Design review of a minibinder against a DUF309 domain-containing protein

The target was a DUF309 domain-containing protein from Hyphomicrobiales.

Target sequence: MAQAACPAGDLPLPAAPYIPGRTARPTSGAFMEIADRAPATTDPDLWRDNEAWLCGFTLYRAGFFWETHEVWEPVWMGTRPNSAERQMMQGLIQLANGCLKLAMHRPKAALRLVREAHQRLGDARSGGADRLMGLDPASAHEAIGAFLATADTWPGRGPDEILLGRPQLEINDNAF

Starting binder sequence: MKVLNFTKEEYEKFVKIFEELAEKYGKKNNPKILKGFDEYLKKEYGNVELKPNSLMKLDEIIEEIEE

This is the structural model for those sequences.
Amino acid sequence: MAQAACPAGDLPLPAAPYIPGRTARPTSGAFMEIADRAPATTDPDLWRDNEAWLCGFTLYRAGFFWETHEVWEPVWMGTRPNSAERQMMQGLIQLANGCLKLAMHRPKAALRLVREAHQRLGDARSGGADRLMGLDPASAHEAIGAFLATADTWPGRGPDEILLGRPQLEINDNAF
Amino acid sequence: MKVLNFTKEEYEKFVKIFEELAEKYGKKNNPKILKGFDEYLKKEYGNVELKPNSLMKLDEIIEEIEE
Repeated sequence: MAQAACPAGDLPLPAAPYIPGRTARPTSGAFMEIADRAPATTDPDLWRDNEAWLCGFTLYRAGFFWETHEVWEPVWMGTRPNSAERQMMQGLIQLANGCLKLAMHRPKAALRLVREAHQRLGDARSGGADRLMGLDPASAHEAIGAFLATADTWPGRGPDEILLGRPQLEINDNAF
Repeated sequence: MKVLNFTKEEYEKFVKIFEELAEKYGKKNNPKILKGFDEYLKKEYGNVELKPNSLMKLDEIIEEIEE
């Protein structure tokens, strides 16, 4: 029955997230197949059909940050250069990478990556659209900023505690 | 603007450039080091983007220099 969190079908999650230096690097998995079949062009109007895009939220929510980066990278590559979607995708991937660095007990590296994520979501937000591929860029930008405001506490805390406070990312087209 | 997909040899050059910038500006002056690296990229490669994974790899260079 299912891992029904991925709209493109059931996503069997790996048994554990890959955390470099702490767990084994995966050699296979549904997320790899999803990344391999991601469309070469990321059509922002067809985001509901883009399984790599949607499955990245499932992976991020479940704490699979390396895997999130893997499925979102082809989504980023397929966006138009200089688009708000390009900036958003770069920011989201760097947020996932920042969370990965926290899981690796690297809070200084995490801080640099989350700052970049915040800047990129700010750039995406400045385009003025209410939604980018179902994501509210203003809301994401503010959530990343709030997370970043806790960064002074990261060196003294365990990564699981820090990561419980990571930005909640939601996609929908609720444009009221 | 094109995406730069750098090689292992280019990575090794980038390590040397970061080391030179750190010597020039101080190991902890990340803003000046990063600005200098951006200028180097524009000079050598023109107007290019790096993949987010490539940016994470470059951040690992900075992390090692700070040690």

All structures and changes in binding reported here were predicted by computation, and none was measured.

What P52I and M56Y produced in the first step was far weaker predicted binding than the starting design, which remained the reference. In the binder's third helix, P52 had rested against target W76, Q90 and I93, and M56 against target N97 and K101. The variant could not be placed reliably on the target. The larger side chains may have fitted poorly, but their effects could not be separated.

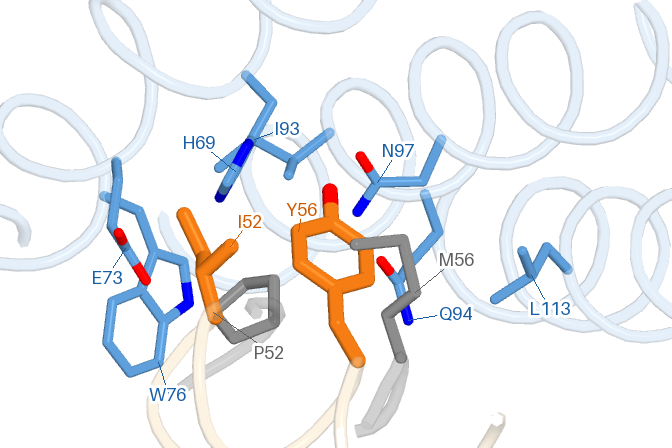
P52I and M56Y, laid onto the earlier pose, with old side chains gray, new ones orange and target residues, including W76, I93 and N97, blue. The close-ups each come from a single predicted structure, whose polar contacts are dashed; the text follows the consensus of the predictions, so the two can differ.

Carrying E49A, the binder was greatly impaired in predicted binding relative to the reference, and the mutation was dropped. Binder loop residue E49 had lain against target W76 and formed a salt bridge with target R86. Alanine has neither the reach nor the charge of glutamate, which probably explained the loss, although no dependable pose was available to confirm it.

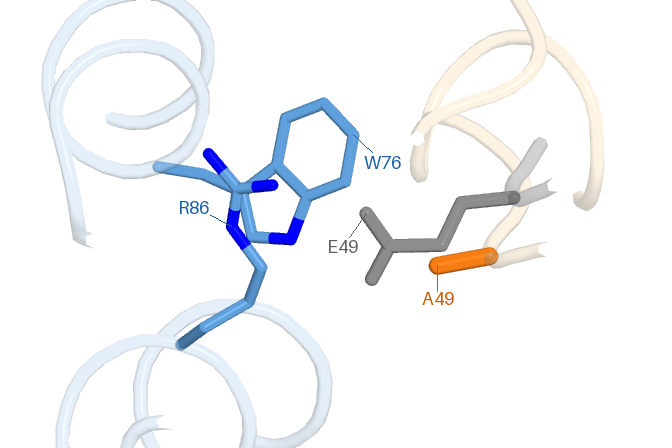
E49A beside target W76 and R86.

When V3I and E49L were made, the binder was predicted to bind far worse, and neither was kept. Binder V3, also in a loop, had touched target W76 and M77. The variant had no trustworthy binding geometry. Leucine offered bulk at position 49 but could not pair with target R86, suggesting that the charge mattered, though V3I may have contributed.

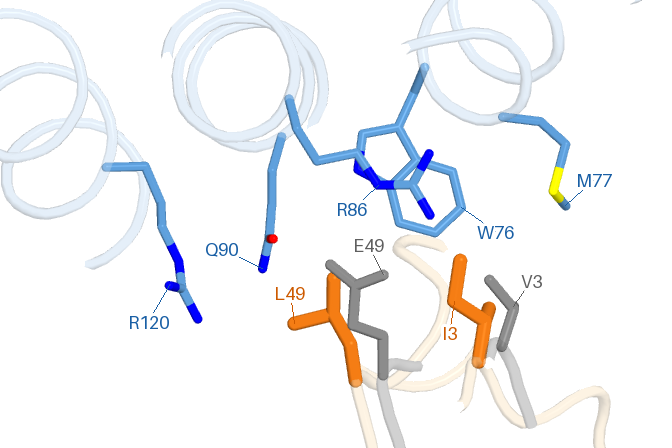
V3I and E49L, laid onto the earlier pose, near target W76, M77 and R86.

The binder bearing K51S far outperformed the reference in predicted binding and replaced it. The lysine in this binder loop had lain across target E73, W76 and M77, whereas serine touched only W76. Binder P52 now reached target E73, the backbone of binder N53 hydrogen-bonded to that same glutamate, and binder M56 met target L113, while N53 left target H69. The smaller residue seemed to let the start of the third helix settle against the target.

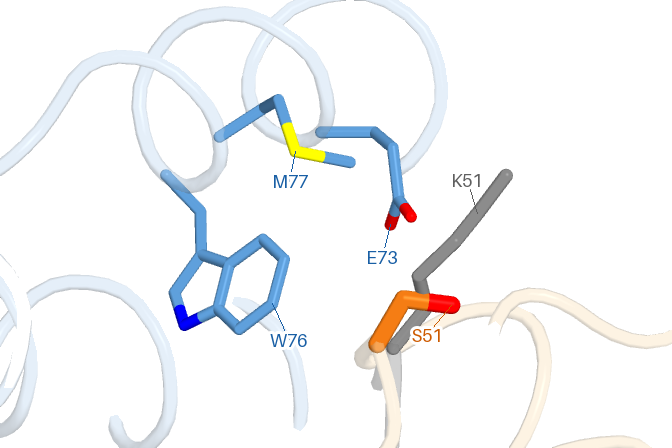
K51S beside target E73, W76 and M77.

Carrying L34I and D59V, the modelled complex appeared more stable than the reference, and both mutations were carried forward. In the binder's second helix, I34 grazed target R112, where leucine had made no lasting contact. In its third, V59 exchanged a salt bridge with target R112 for packing against target A109, R112 and L113. The backbones of binder L50 and P52 gained hydrogen bonds to target Q90 and Q94, respectively, although binder E63 lost a salt bridge to target K101. Covering the nonpolar patch plausibly helped, but the step isolated neither mutation.

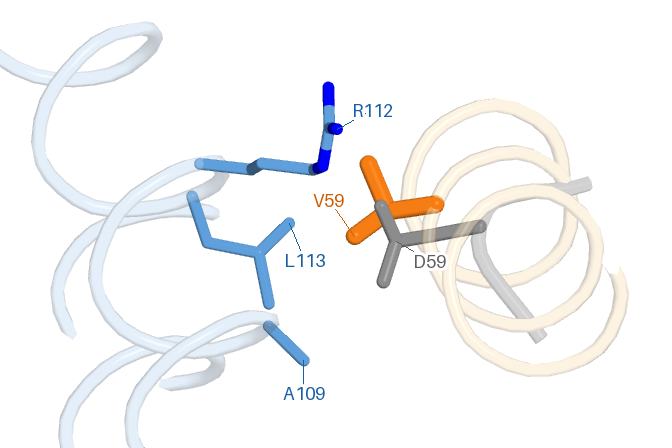
D59V among target A109, R112 and L113.

What P52L produced was much weaker predicted binding, so proline stayed. Binder P52 had nestled among target E73, W76, Q90 and I93, with its backbone bonded to target Q94. The leucine variant found no reliable pose. Proline is compact and suits the first turn of a helix, so leucine may have spoiled both the fit and the local backbone shape.

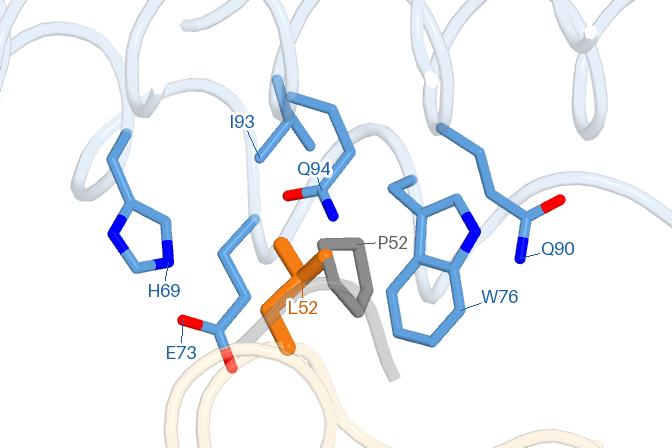
P52L with target residues including E73, W76, Q90 and I93.

With V3F and E66K, the binder was impaired in predicted binding relative to the reference, and the pair was set aside. Binder F3 touched target W76 and M77 just as valine had. Near the end of the binder's third helix, K66 put a positive charge beside target R112, where glutamate had made a salt bridge. Binder E63 picked up a bridge to that arginine, but repulsion remained a likely cause of the loss, with a cost from V3F not excluded.

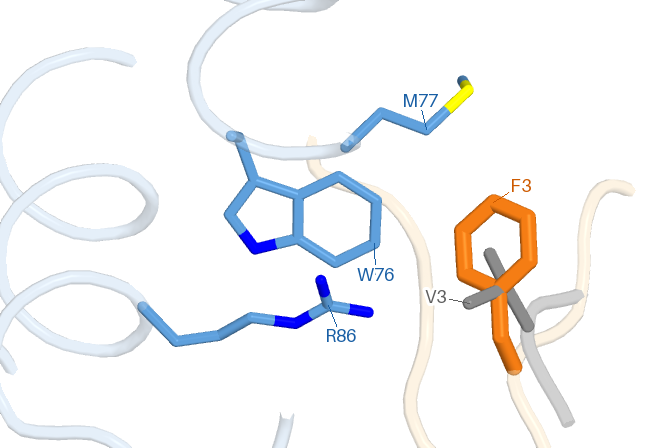
V3F beside target W76, M77 and R86.

When L50H and P52V were made, the binder was expected to bind far worse, leaving the reference unchanged. Binder loop residue L50 had bonded through its backbone to target Q90, close to where P52 packed. The variant's placement was too uncertain to read contacts from. The result resembled the earlier replacements of P52, though the histidine could have shared the blame.

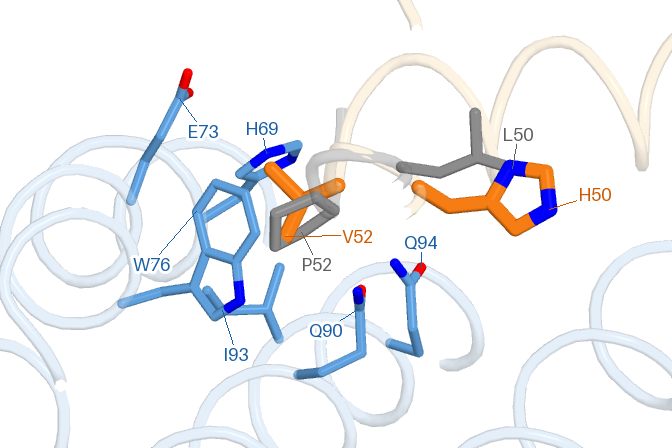
L50H and P52V near target W76, Q90, I93 and Q94.

The binder bearing N30T and V59E outperformed the reference in the predictions and became the new one. Position 30, in the binder's second helix, only brushed target R112 before and after. Binder E59 kept contact with target A109 and restored the salt bridge to target R112. Binder E63 gained packing and a salt bridge with target K101, as binder E60 lost its own bridge there. Being longer than aspartate, glutamate may have combined the charge pairing with some of valine's packing, although N30T was not tested separately.

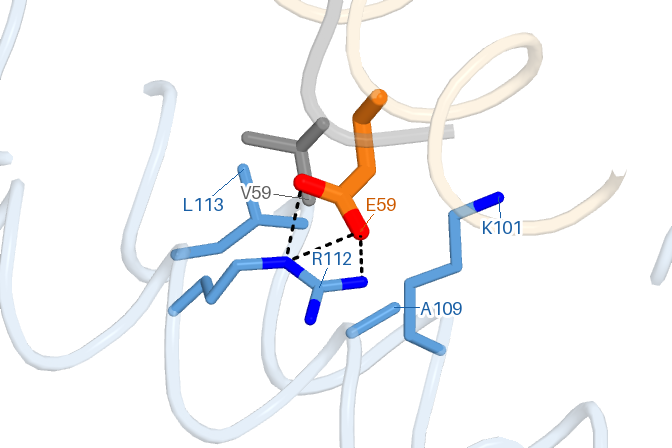
V59E among target K101, A109, R112 and L113.

Carrying V3W, the modelled complex appeared about as stable as the reference, which kept its valine. Either side chain in this binder loop lay against target W76. The position seemed to have room for a large aromatic ring without drawing any benefit from it.

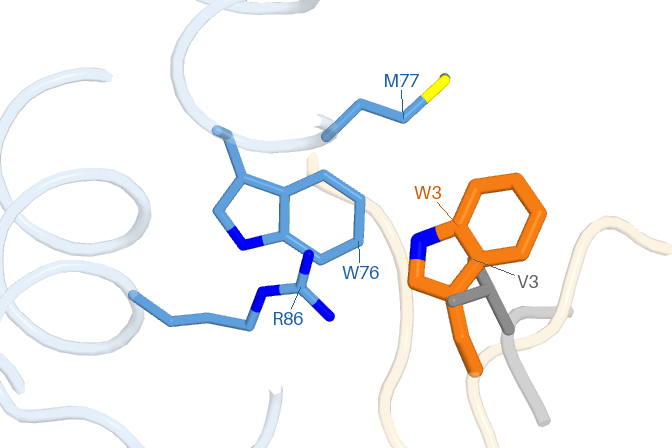
V3W beside target W76, M77 and R86.

What E49R produced was weaker computed binding, and it was not retained. The binder's new arginine left target W76 and R86, hydrogen-bonded to target Q87 and formed a salt bridge with target D123, while pressing against the like-charged target R120. Binder P52 and N53 lost their contacts with target E73. The new partners apparently did not make up for disturbing the original site.

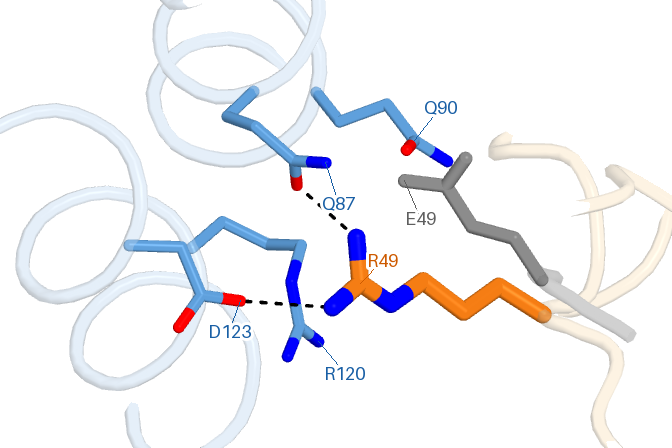
E49R, with the old binder laid onto the new pose, near target Q87, R120 and D123.

With N53W and L55S in its third helix, the binder was essentially unchanged in predicted binding, and the reference stood. Binder W53 kept the backbone bond to target E73, packed against that residue and added a hydrogen bond to target E70. Binder S55 traded leucine's contact with target E116 for a hydrogen bond to target Q94. Binder L50 and P52 both lost hold of target Q90, so gains and losses may have cancelled.

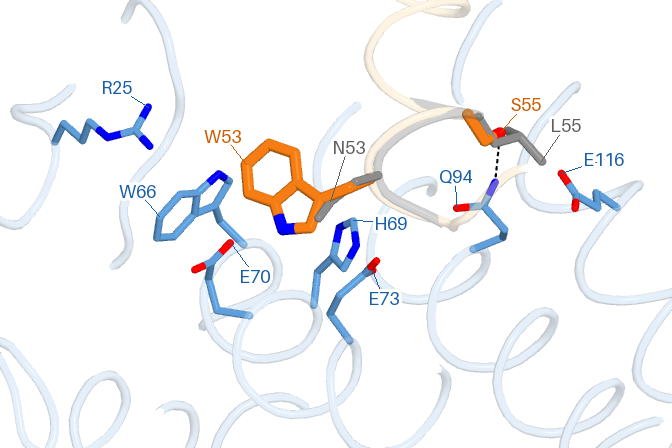
N53W and L55S with target residues including E70, E73, Q94 and E116.

When S51E and I62L were made, the binder was predicted to bind worse, and both were dropped. Binder E51 touched target W76 and M77 but brought a negative charge close to target E73, and the backbone bonds from binder L50 and N53 disappeared. In the third helix, binder L62 packed against target R112, which isoleucine had only skimmed. The mutations were not separated, but the result fitted a preference for a small, neutral residue at position 51.

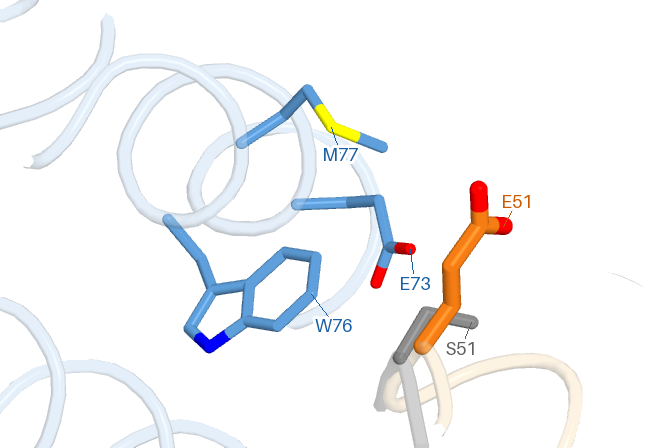
S51E beside target E73, W76 and M77.

The binder bearing I62R and E63R fell far short of the reference in predicted binding and was discarded. Binder E63 had packed against target K101 and A109 and made salt bridges with target K101 and R106. Its replacement lay against the positive R106, while binder R62 approached target R112. Binder E60 gained a bridge to target R106, but adding arginines opposite this basic patch probably turned attraction into repulsion.

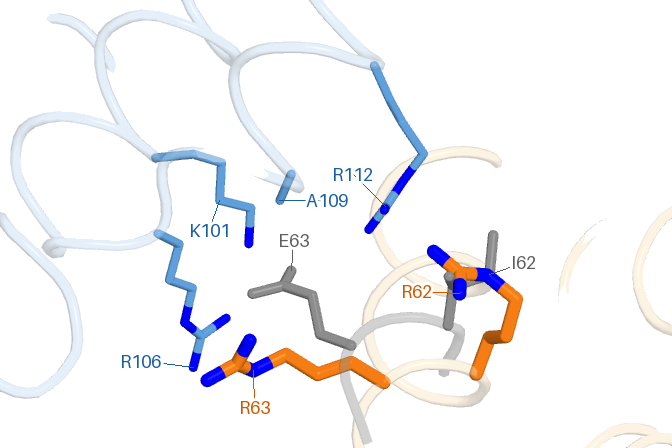
I62R and E63R facing target K101, R106, A109 and R112.

Carrying L55P, the modelled complex appeared less stable than the reference, so leucine stayed. Binder position 55 moved its contact from target E116 to Q94, binder P52 and N53 lost target E73, and binder M56 shifted from target L113 to K101. Proline lacks the amide hydrogen that a helix uses beyond its first turn, and here it may have distorted the third helix.

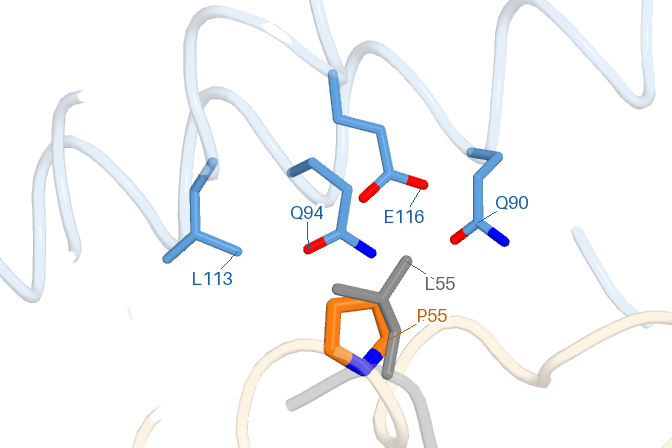
L55P among target Q90, Q94, L113 and E116.

What E59K produced was weaker predicted binding, and glutamate was retained. The binder's lysine lay against target R112 and E116, forming a salt bridge with E116 in place of the one with R112. Binder E63 also lost target K101, and binder N53 lost its backbone bond to target E73. The substitute bridge seemed insufficient to offset a positive charge beside the basic patch.

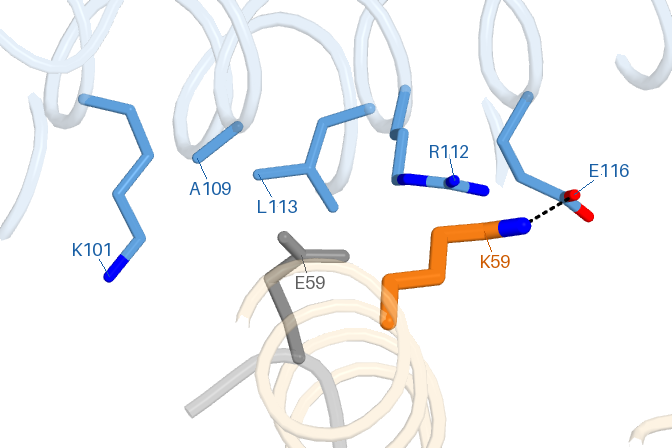
E59K with target residues including K101, R112 and E116.

With P31K, the binder was impaired in predicted binding relative to the reference, and the mutation was left behind. P31, in the binder's second helix, had no persistent contact with the target, whereas lysine brought a like charge near target R112. Binder L50 lost its bond to target Q90, and binder L55 left target E116. Either repulsion or a change in the helix on losing proline could have been responsible.

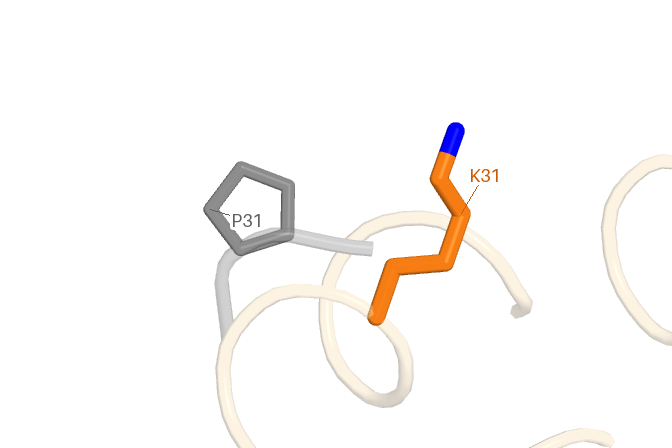
P31K, with the old binder laid onto the new pose and no target residue close enough to be drawn.

When E49Y and N53Q were made, the binder was expected to bind worse, and neither was adopted. Binder Y49 hydrogen-bonded to target Q87 and touched target Q90, giving up target W76 and R86. Binder Q53 lay against target E73 without the earlier backbone bond. Either loss could have mattered, though every variant lacking E49 had fared worse than its reference.

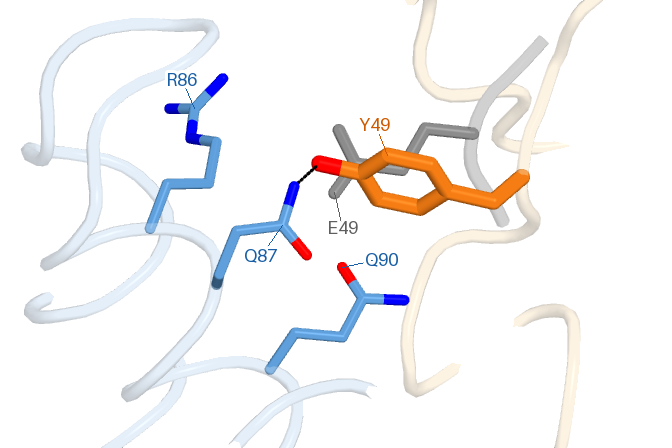
E49Y, with the old binder laid onto the new pose, near target R86, Q87 and Q90.

The best design overall carried N30T, L34I, K51S and D59E, the last reached by way of valine. Its predicted binding was far better than that of the starting design, and its interface was modelled with confidence.

Final binder sequence: MKVLNFTKEEYEKFVKIFEELAEKYGKKNTPKIIKGFDEYLKKEYGNVELSPNSLMKLEEIIEEIEE

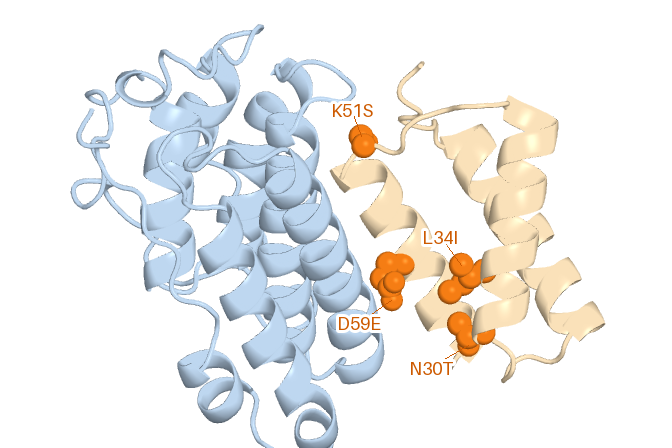
The whole final complex, with the target pale blue, the binder pale orange and side chains that differ from the start as orange spheres.

The predictions favored a binder that engaged two regions of the target. Around target W76, they favored glutamate at binder position 49 to pair with target R86, a small neutral serine at 51, and proline at 52 to fit among target E73, W76, Q90 and I93. Backbone hydrogen bonds from binder L50 and N53 to target Q90 and E73 accompanied this arrangement, and valine was enough at binder position 3. Further along the third helix, binder L55 and M56 supplied packing against target E116, N97 and L113.

At the basic patch formed by target K101, R106 and R112, the predictions favored glutamates at binder positions 59, 63 and 66, although the evidence for 63 and 66 came from paired mutations. The changes to avoid were positive side chains facing that patch, long charged residues at binder position 51, proline at 55, and replacement of binder E49 or P52.